Antibody variants against a WXG100 family protein

The starting design is an antibody Fv lying along the helices of a bacterial WXG100 family type VII secretion target. All structures and effects on binding described here come from computational prediction, not from experiment.

Target: MAKAIMDPEDVRNFANELGRIHDELQQNLTNLQAKFSALGETWEDQEHEKFAEEFRAGVKGLKRFLEFAGKQVPFLLRKAQRIEDYLKQR

Starting design: VH: EVQLLESGGGLVQPGGSLRLSCAASGFIFFLYAMSWVRQAPGKGLEWVSSIKGLGFSTYYADSVKGRFTISRDNSKNTLYLQMNSLRAEDTAVYYCARISLIGSGDPDDEDVWGQGTTVTVSS VL: QAVLTQPASLSASPGASASLTCTLRSGSGARISIVYWYQQKPGSPPQYLLRYASKSFKQQGSGVPSRFSGSKDASANAGILLISGLQSEDEADYYCMILHNNSLVFGGGTKLTVL

The predicted pose of the binder on its target:
């Protein structure tokens, strides 16, 4: 039975896709936040304040995911390089 | 302490090239979009370029598209600006800035500016 | 496409208040969103003062005195920086900025003189 060795190009492709999604999410959150801020010009009451609180809490949660994804991209790229180096010596 | 330090400025002839660097410290670099902003002598602030945290999304002012390239090396906590086909109107102090566009209300997400590096394009 | 307009200069006396405006005009009719404010003294880089979008969505910069505050005038599509209790150290250039279509747009700046 052949060893289960990950294809380094597949690992790189996943890491790059995760990186693109990370930056895309950052961009979309930035744009959404700007649009929400514009609502505050014409909507200022207790319901707006409560919605703003929940919105900020959601943003904090998504920032934690951005931190996770950002750490995984360089880790996966290093792993792919190590696998490729191993395969070249065989 | 959050710090941004630019380098690589200098005197260059029209049509020349320069590469600016910005060394970042005191924060998790890849979590933040980074920007270059310039100021010509006696003029106001002009946005040049921005790059998202992992470097997959980049944006440019129309005045520099096709001539300037923003990049980052997150393993070195360094932001770059490659400037090609330089013109006299590119003469400015170039600032590296962390401008927080995602506002969580967290005090640690406030904007930070570097001290700037001077680029002079002159024959 | 989007332009932020600030008055070029403004003068006020020590102890008085200054109201610095930052008006957004765009072909798309975009409303002013989160407004960022920076102070710049001669020979120094800009320094972050605050950002303001609404009473529920604002941030004061660390070490920035509470006499600096932000607001908006929705009918004028403008951000406002209010500096109360003016001190001689407040004499500086003041810039506003917004995010518009993934671009940063800066105003032309206001030179505040404290006489």
């Amino acid at each position: 039975m052949a060893k289960a060795i990950m294809d380094p190009e597949d690992v790189r492709n996943f890491a790059n896709e995760l990186g693109r999604i990370h930056d895309e999410l950052q961009q979309n959150l930035t744009n959404l936040q700007a649009k929400f801020s514009a609502l505050g010009e014409t909507w200022e009451d207790q319901e707006h304040e409560k919605f703003a609180e929940e919105f900020r809490a959601g943003v904090k949660g998504l920032k934690r995911f951005l931190e996770f994804a950002g750490k995984q991209v360089p880790f996966l790229l290093r792993k792919a390089q190590r696998i490729e180096d191993y395969l070249k010596q065989r | 302490e959050v710090q941004l330090l630019e380098s690589g400025g200098g005197l260059v002839q029209p049509g020349g090239s320069l590469r600016l660097s910005c060394a970042a410290s005191g924060f998790i670099f890849f979590l933040y979009a980074m920007s270059w902003v310039r100021q010509a002598p006696g003029k106001g602030l002009e946005w040049v370029s921005s790059i998202k945290g992992l470097g997959f999304s980049t944006y440019y002012a129309d005045s520099v598209k096709g001539r300037f390239t923003i990049s980052r090396d997150n393993s070195k906590n360094t932001l770059y600006l490659q400037m090609n086909s330089l013109r006299a109107e590119d003469t400015a102090v170039y600032y590296c800035a962390r401008i927080s566009l995602i506002g969580s209300g967290d005090p640690d997400d406030e904007d930070v500016w570097g001290q700037g590096t001077t680029v002079t394009v002159s024959s | 496409q989007a332009v932020l307009t600030q008055p070029a200069s403004l003068s006020a006396s020590p102890g008085a208040s200054a109201s610095l405006t930052c008006t957004l005009r765009s072909g798309s009719g975009a409303r002013i969103s989160i407004v960022y404010w920076y102070q710049q003294k001669p020979g120094s880089p800009p320094q972050y003062l605050l950002r303001y979008a609404s009473k529920s969505f604002k941030q004061q910069g660390s070490g920035v005195p509470s006499r600096f505050s932000g607001s908006k005038d929705a009918s004028a599509n403008a951000g406002i920086l209010l500096i109360s209790g003016l001190q001689s150290e407040d004499e500086a250039d003041y810039y506003c900025m917004i995010l518009h279509n993934n671009s940063l747009v800066f105003g032309g700046g206001t030179k505040l003189t404290v006489l």

Numbering is sequential along each chain, and residues without a heavy-chain or light-chain label are the target's. CDR-H2 gathers backbone hydrogen bonds around Asp23, CDR-H1 covers Glu67, Gly70 and Lys71, and CDR-H3 spans Thr30 and Lys63. The light chain rests against Ala34, Ser37, Glu41 and Arg56. This design is the reference until a better one replaces it.

The first design is heavy-chain p.Gly55Tyr/p.Gly103Ser, replacing glycines whose backbones bond to Asp23 and Gln33, respectively. As modeled, it may well bind just as before. Both bonds persist, and the tyrosine leans on Arg20 and Asp23, a gain perhaps offset by contacts lost nearby.

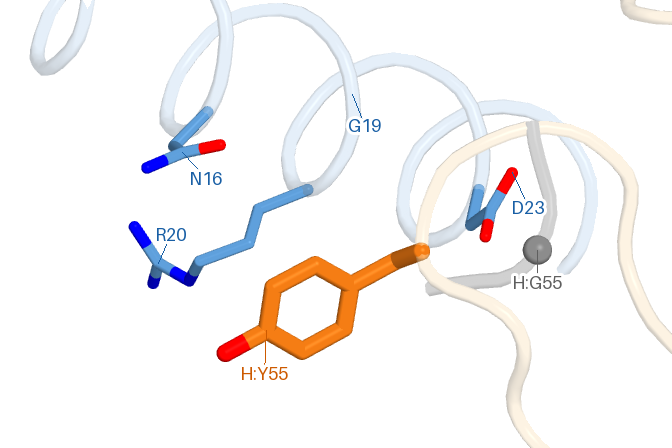
Heavy-chain p.Gly55Tyr, with the old residue gray, the new one orange, and target Arg20 and Asp23 blue. These views use one predicted model apiece and draw its polar contacts as dashes; the discussion ignores those that don't recur across predictions.

Heavy-chain p.Phe56His/light-chain p.Ile32Lys changes a ring lying across Asn16, Gly19, Arg20 and Asp23, and an isoleucine grazing Ala38 and Glu41. Modeling suggests that affinity is retained. Histidine, also a flat ring, covers the same patch, while lysine settles against Ala38.

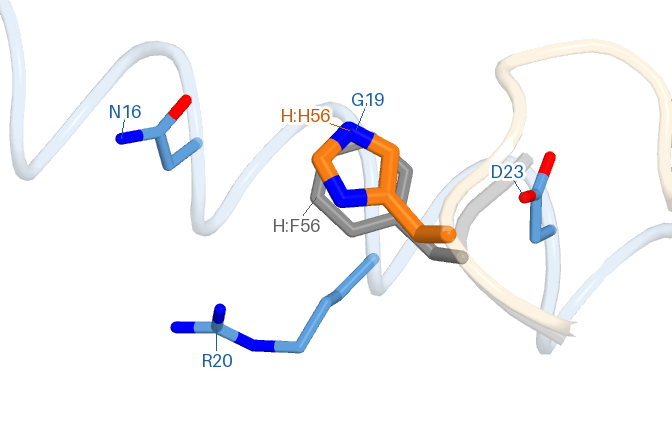
Heavy-chain p.Phe56His beside target Asn16, Gly19, Arg20 and Asp23.

In heavy-chain p.Tyr32His/p.Ser57Thr, the original tyrosine brushes Gln26 and the serine makes a backbone hydrogen bond to Asp23. The pair pushes predicted binding basically nowhere. Both replacements reproduce the old contacts.

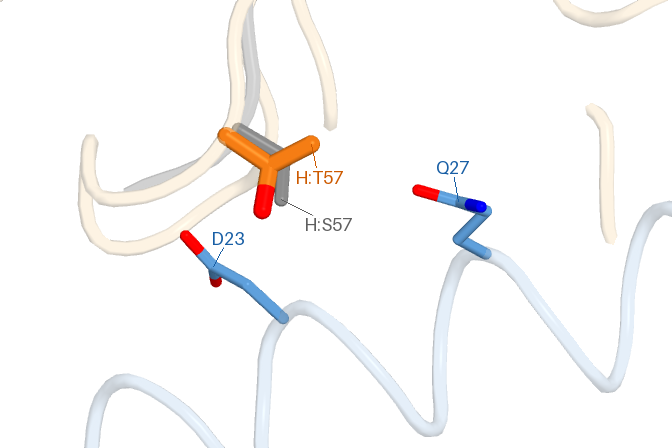
Heavy-chain p.Ser57Thr near target Asp23 and Gln27.

Heavy-chain p.Lys52Ser/light-chain p.Ser54Leu replaces a lysine lying against Asp23, Gln26 and Gln27, and a serine just reaching Gly40, Glu44 and His48. Under these substitutions computed affinity moves upward, and this becomes the reference. The new serine hydrogen-bonds to Asp23, and leucine meets the rings of Phe36 and His48. Either the polar bond or the hydrophobic packing could be responsible.

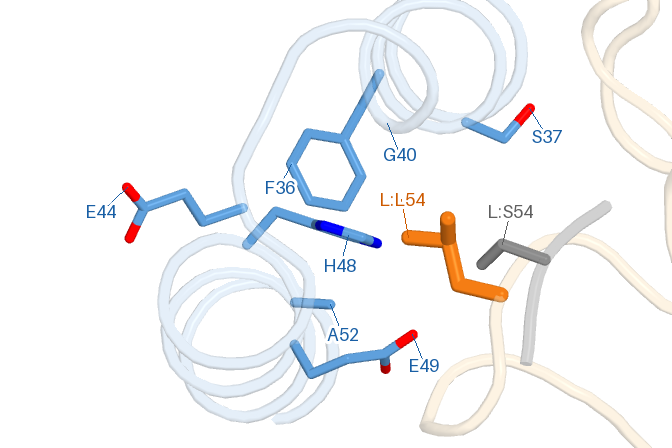
Light-chain p.Ser54Leu among target Phe36, Ser37, Gly40 and His48.

Heavy-chain p.Phe56Ser removes the ring from the patch between Asn16 and Asp23. The prediction is for unchanged binding relative to the reference. Serine touches only Asp23, but adds a side-chain hydrogen bond there that may repay the lost packing.

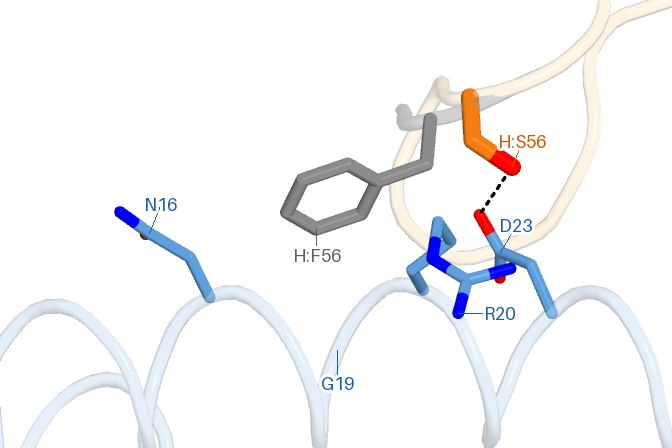
Heavy-chain p.Phe56Ser with target Asn16, Gly19, Arg20 and Asp23.

Heavy-chain p.Leu31Tyr/p.Phe56Gln changes that same ring along with a leucine that touches Glu67 and bonds through its backbone to Gln26. This design is predicted to bind less avidly. Tyrosine adds contact with Lys71, while glutamine holds Arg20 and Asp23 but gives up Asn16 and Gly19. The pair alone cannot tell us which substitution is costly.

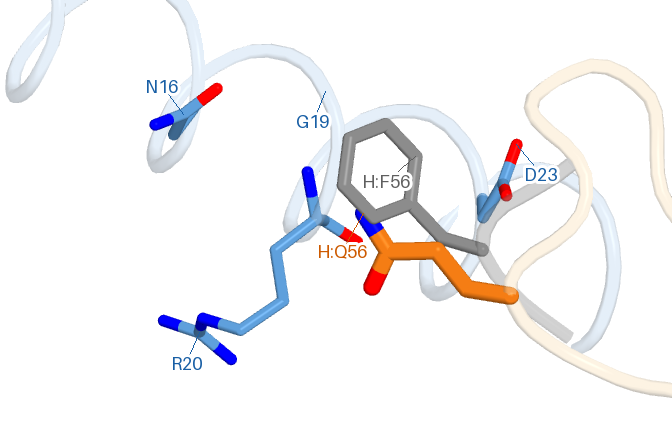
Heavy-chain p.Phe56Gln beside target Asn16, Gly19, Arg20 and Asp23.

Heavy-chain p.Leu54Gln alters a leucine set against Gly19, His22, Asp23 and Val73. Modeling suggests a gain in affinity, so the substitution joins the reference. Glutamine releases Val73 but keeps the rest, and an amide plausibly suits these mostly polar surroundings. Heavy-chain Tyr59 also bonds to Gln27, and light-chain Lys72 takes over from light-chain Arg31 at Glu41, so the benefit may be partly indirect.

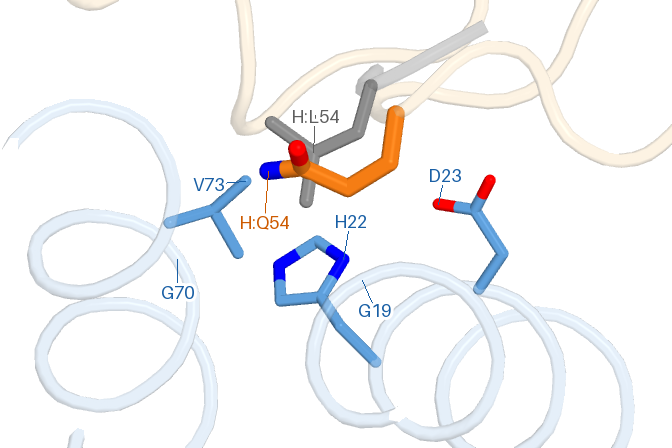
Heavy-chain p.Leu54Gln among target Gly19, His22, Asp23 and Val73.

Heavy-chain p.Ser104Asp/light-chain p.Arg31Tyr replaces a serine hydrogen-bonded to Lys63 and an arginine now only skimming Ala38. Predicted binding basically stays put. Aspartate forms a salt bridge with Lys63, but heavy-chain Asp106 loses its own, which looks like one acid simply standing in for another. The tyrosine remains peripheral.

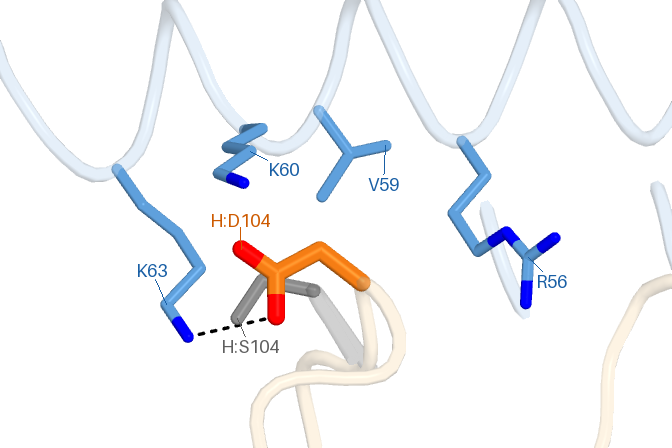
Heavy-chain p.Ser104Asp near target Lys60 and Lys63.

Heavy-chain p.Ser57Arg/light-chain p.Lys58Glu changes a serine that now scarcely reaches Asp23 and a lysine with no lasting target contact. Computed affinity moves upward, and both are carried into the reference. Arginine makes a salt bridge with Glu24, and CDR-L1 gains backbone bonds to Ser37. The bridge is the tempting explanation, although the glutamate, itself without a steady partner, could act indirectly.

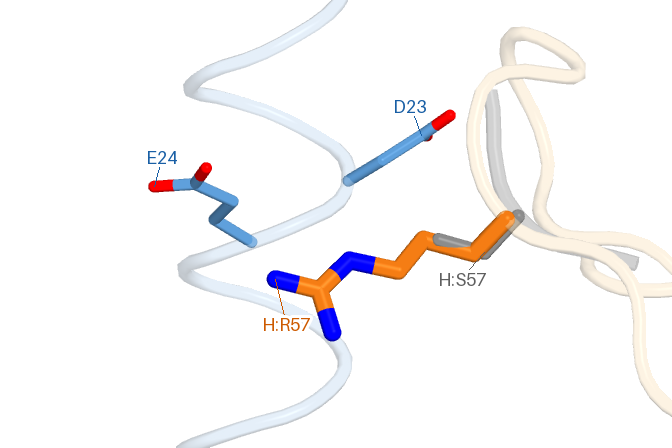
Heavy-chain p.Ser57Arg beside target Asp23 and Glu24.

Heavy-chain p.Phe56Gln now comes alone, again replacing the ring over Asn16, Gly19, Arg20 and Asp23. The prediction is for weaker binding than the reference. Contact with Asn16 and Gly19 goes, as do salt bridges to Glu24 and Glu41. Since serine is tolerated here in an earlier reference, ring loss cannot be the whole story; glutamine may lack serine's compensating hydrogen bond.

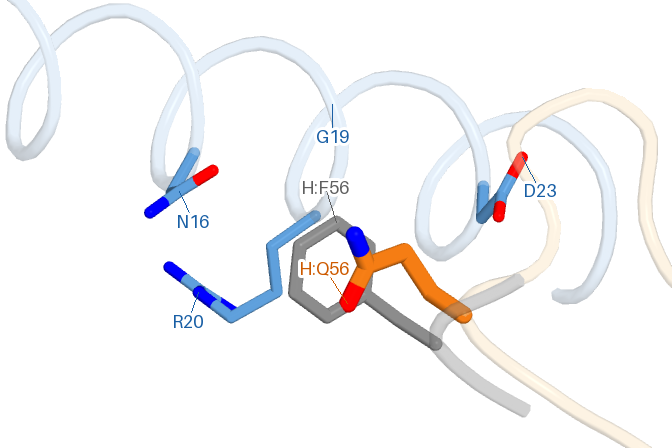
Heavy-chain p.Phe56Gln with target Asn16, Gly19, Arg20 and Asp23.

Heavy-chain p.Phe30Glu puts an acid in place of a ring covering Gly70, Lys71 and Pro74. The antibody is expected to bind as it did. Glutamate keeps only Pro74, but heavy-chain Ile28 and Leu31 pick up Lys71, possibly making up the difference.

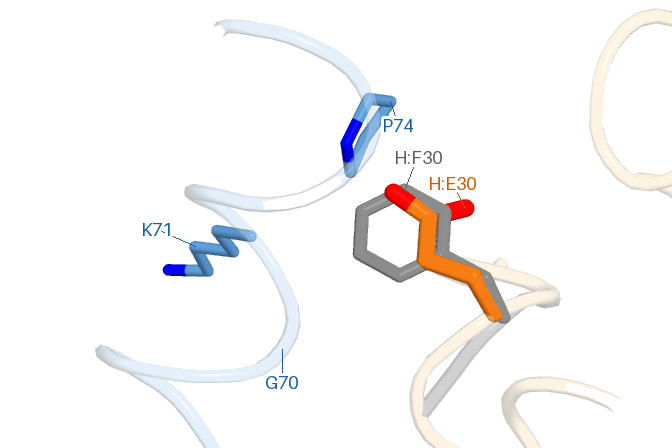
Heavy-chain p.Phe30Glu near target Gly70, Lys71 and Pro74.

Heavy-chain p.Phe56Tyr/p.Gly103Leu revisits the ring beside Asn16 and the glycine bonded to Gln33. Modeling suggests that the antibody keeps its affinity. Tyrosine preserves the packing and adds a hydrogen bond to the Asn16 backbone. Leucine keeps the Gln33 bond, which needs only main-chain atoms.

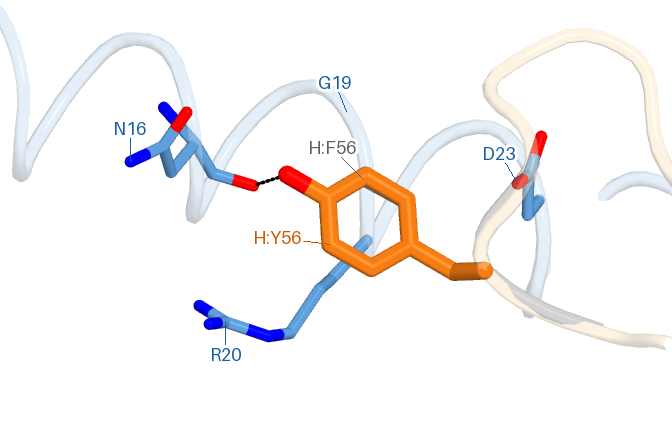
Heavy-chain p.Phe56Tyr beside target Asn16, Gly19, Arg20 and Asp23.

Heavy-chain p.Arg57Tyr/p.Leu101Tyr exchanges the arginine paired with Glu24 and a leucine resting on Thr30. This pushes predicted binding neither up nor down. The first tyrosine hydrogen-bonds to Glu24 and lies against Asp23 and Gln27, apparently a fair trade for the salt bridge. The second still covers Thr30.

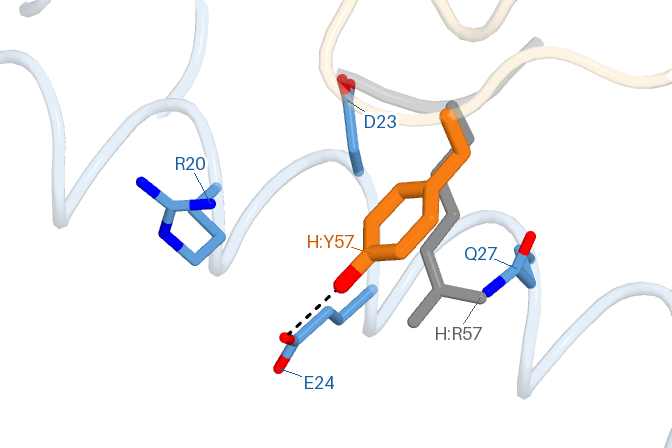
Heavy-chain p.Arg57Tyr with target Asp23, Glu24 and Gln27.

Heavy-chain p.Phe30Met/light-chain p.Asn102Ser replaces the ring on Gly70, Lys71 and Pro74, and an asparagine hydrogen-bonded to Gln27. Under this pair, computed affinity does not move. Methionine supplies similar nonpolar packing, while the shorter serine loses the Gln27 bond, which seems dispensable.

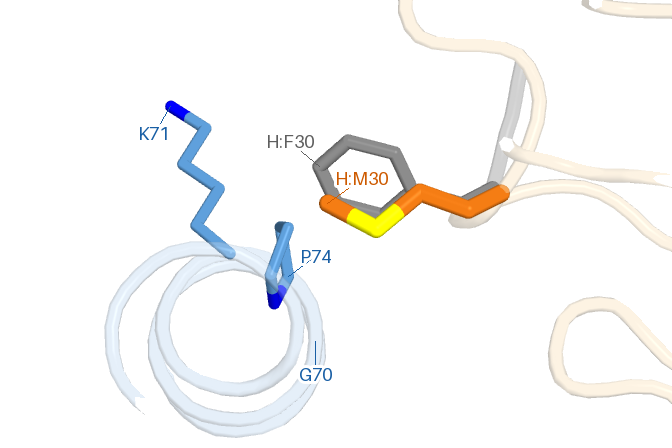
Heavy-chain p.Phe30Met near target Gly70, Lys71 and Pro74.

Heavy-chain p.Gly53Tyr adds a ring where glycine lightly touches Asp23 and Gln26. The prediction is for far weaker binding than the reference. Tyrosine contacts His22 and Gln26, but heavy-chain Leu31 loses its Gln26 bond and Gly70 contact, and heavy-chain Phe30 leaves Pro74. The added bulk probably displaces CDR-H1.

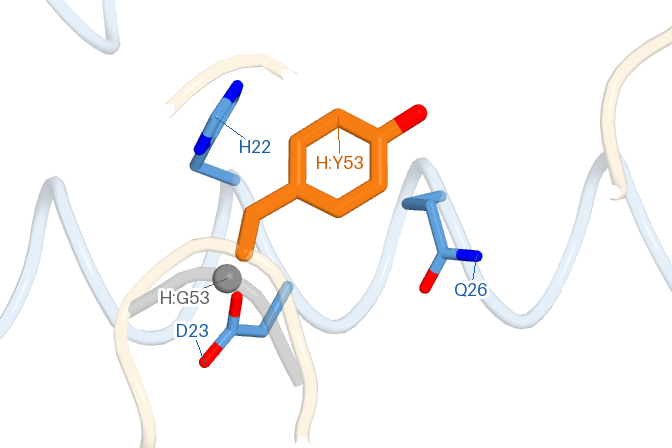
Heavy-chain p.Gly53Tyr beside target His22, Asp23 and Gln26.

Light-chain p.Ser33Met/p.Ala53Tyr enlarges two residues whose backbones bond to Ser37, the serine also touching Ala34. This design is expected to bind less tightly. Methionine keeps Ala34 but loses the Ser37 bond, tyrosine retains its own, and light-chain Ser56 loses its bond to Arg56. Crowding is plausible, though neither substitution can be singled out.

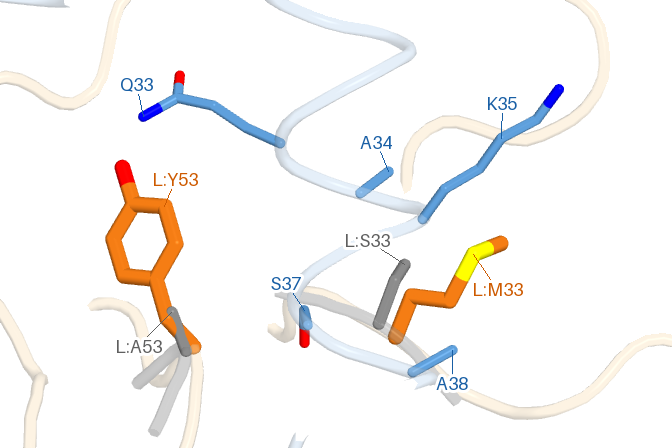
Light-chain p.Ser33Met/p.Ala53Tyr around target Ala34, Ser37 and Ala38.

Heavy-chain p.Gly53Asn/light-chain p.Phe57Gln changes the glycine near Asp23 and Gln26, and a ring lying against Arg56. Modeling suggests a loss of affinity. Asparagine bonds to His22, yet heavy-chain Leu31 again loses its hold on Gln26 and Gly70, hinting at the same lack of room. The glutamine drifts off Arg56 and may share the blame.

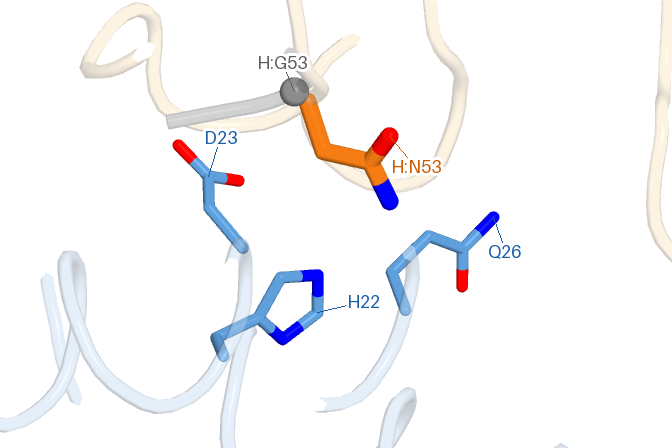
Heavy-chain p.Gly53Asn with target His22, Asp23 and Gln26.

Heavy-chain p.Gly55Asn replaces a glycine whose backbone bonds to Asp23. This pushes predicted binding downward. Asparagine keeps the bond and touches Arg20 and Asp23, but heavy-chain Phe56 slips off Asn16 and Gly19. Tyrosine here is tolerated in the starting design, alongside another substitution, so the cost may depend on side chain or context; the contacts do not settle it.

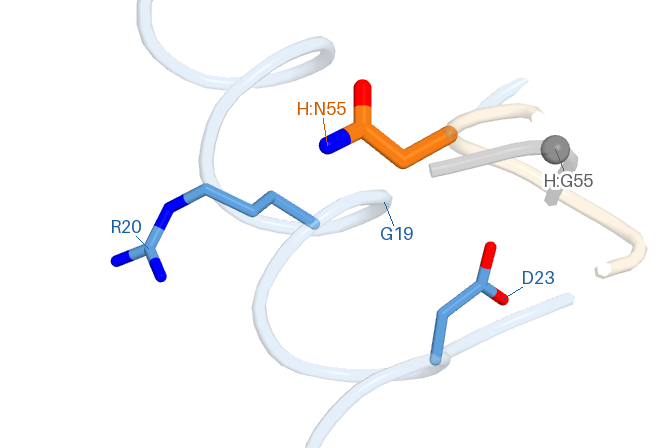
Heavy-chain p.Gly55Asn near target Gly19, Arg20 and Asp23.

The best design overall carries heavy-chain p.Lys52Ser/p.Leu54Gln/p.Ser57Arg and light-chain p.Ser54Leu/p.Lys58Glu. It is predicted to bind far better than the start, with moderate confidence in the modeled interface.

Final design: VH: EVQLLESGGGLVQPGGSLRLSCAASGFIFFLYAMSWVRQAPGKGLEWVSSISGQGFRTYYADSVKGRFTISRDNSKNTLYLQMNSLRAEDTAVYYCARISLIGSGDPDDEDVWGQGTTVTVSS VL: QAVLTQPASLSASPGASASLTCTLRSGSGARISIVYWYQQKPGSPPQYLLRYALKSFEQQGSGVPSRFSGSKDASANAGILLISGLQSEDEADYYCMILHNNSLVFGGGTKLTVL

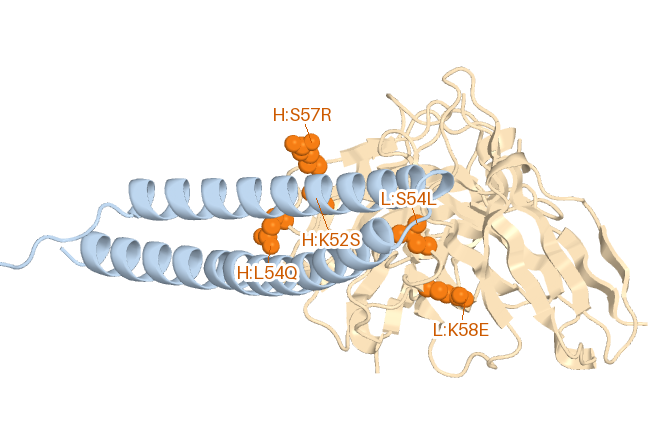
The final complex, with the target pale blue, the antibody pale orange and side chains that differ from the start as orange spheres.

The predictions favor a CDR-H2 fitted closely around Asp23, with a small hydrogen-bonding residue at heavy-chain 52, glutamine at heavy-chain 54, and arginine or tyrosine reaching Glu24 from heavy-chain 57. Heavy-chain 56 accepts a ring or serine. Further along, they favor a hydrophobic light-chain 54 against Phe36 and His48, backbone bonds to Ser37, and a retained CDR-H3 salt bridge to Lys63, while heavy-chain 30 and 103 are permissive. They argue for keeping glycine at heavy-chain 53 above all, and for avoiding asparagine at heavy-chain 55, glutamine at heavy-chain 56, and bulky residues together at light-chain 33 and 53.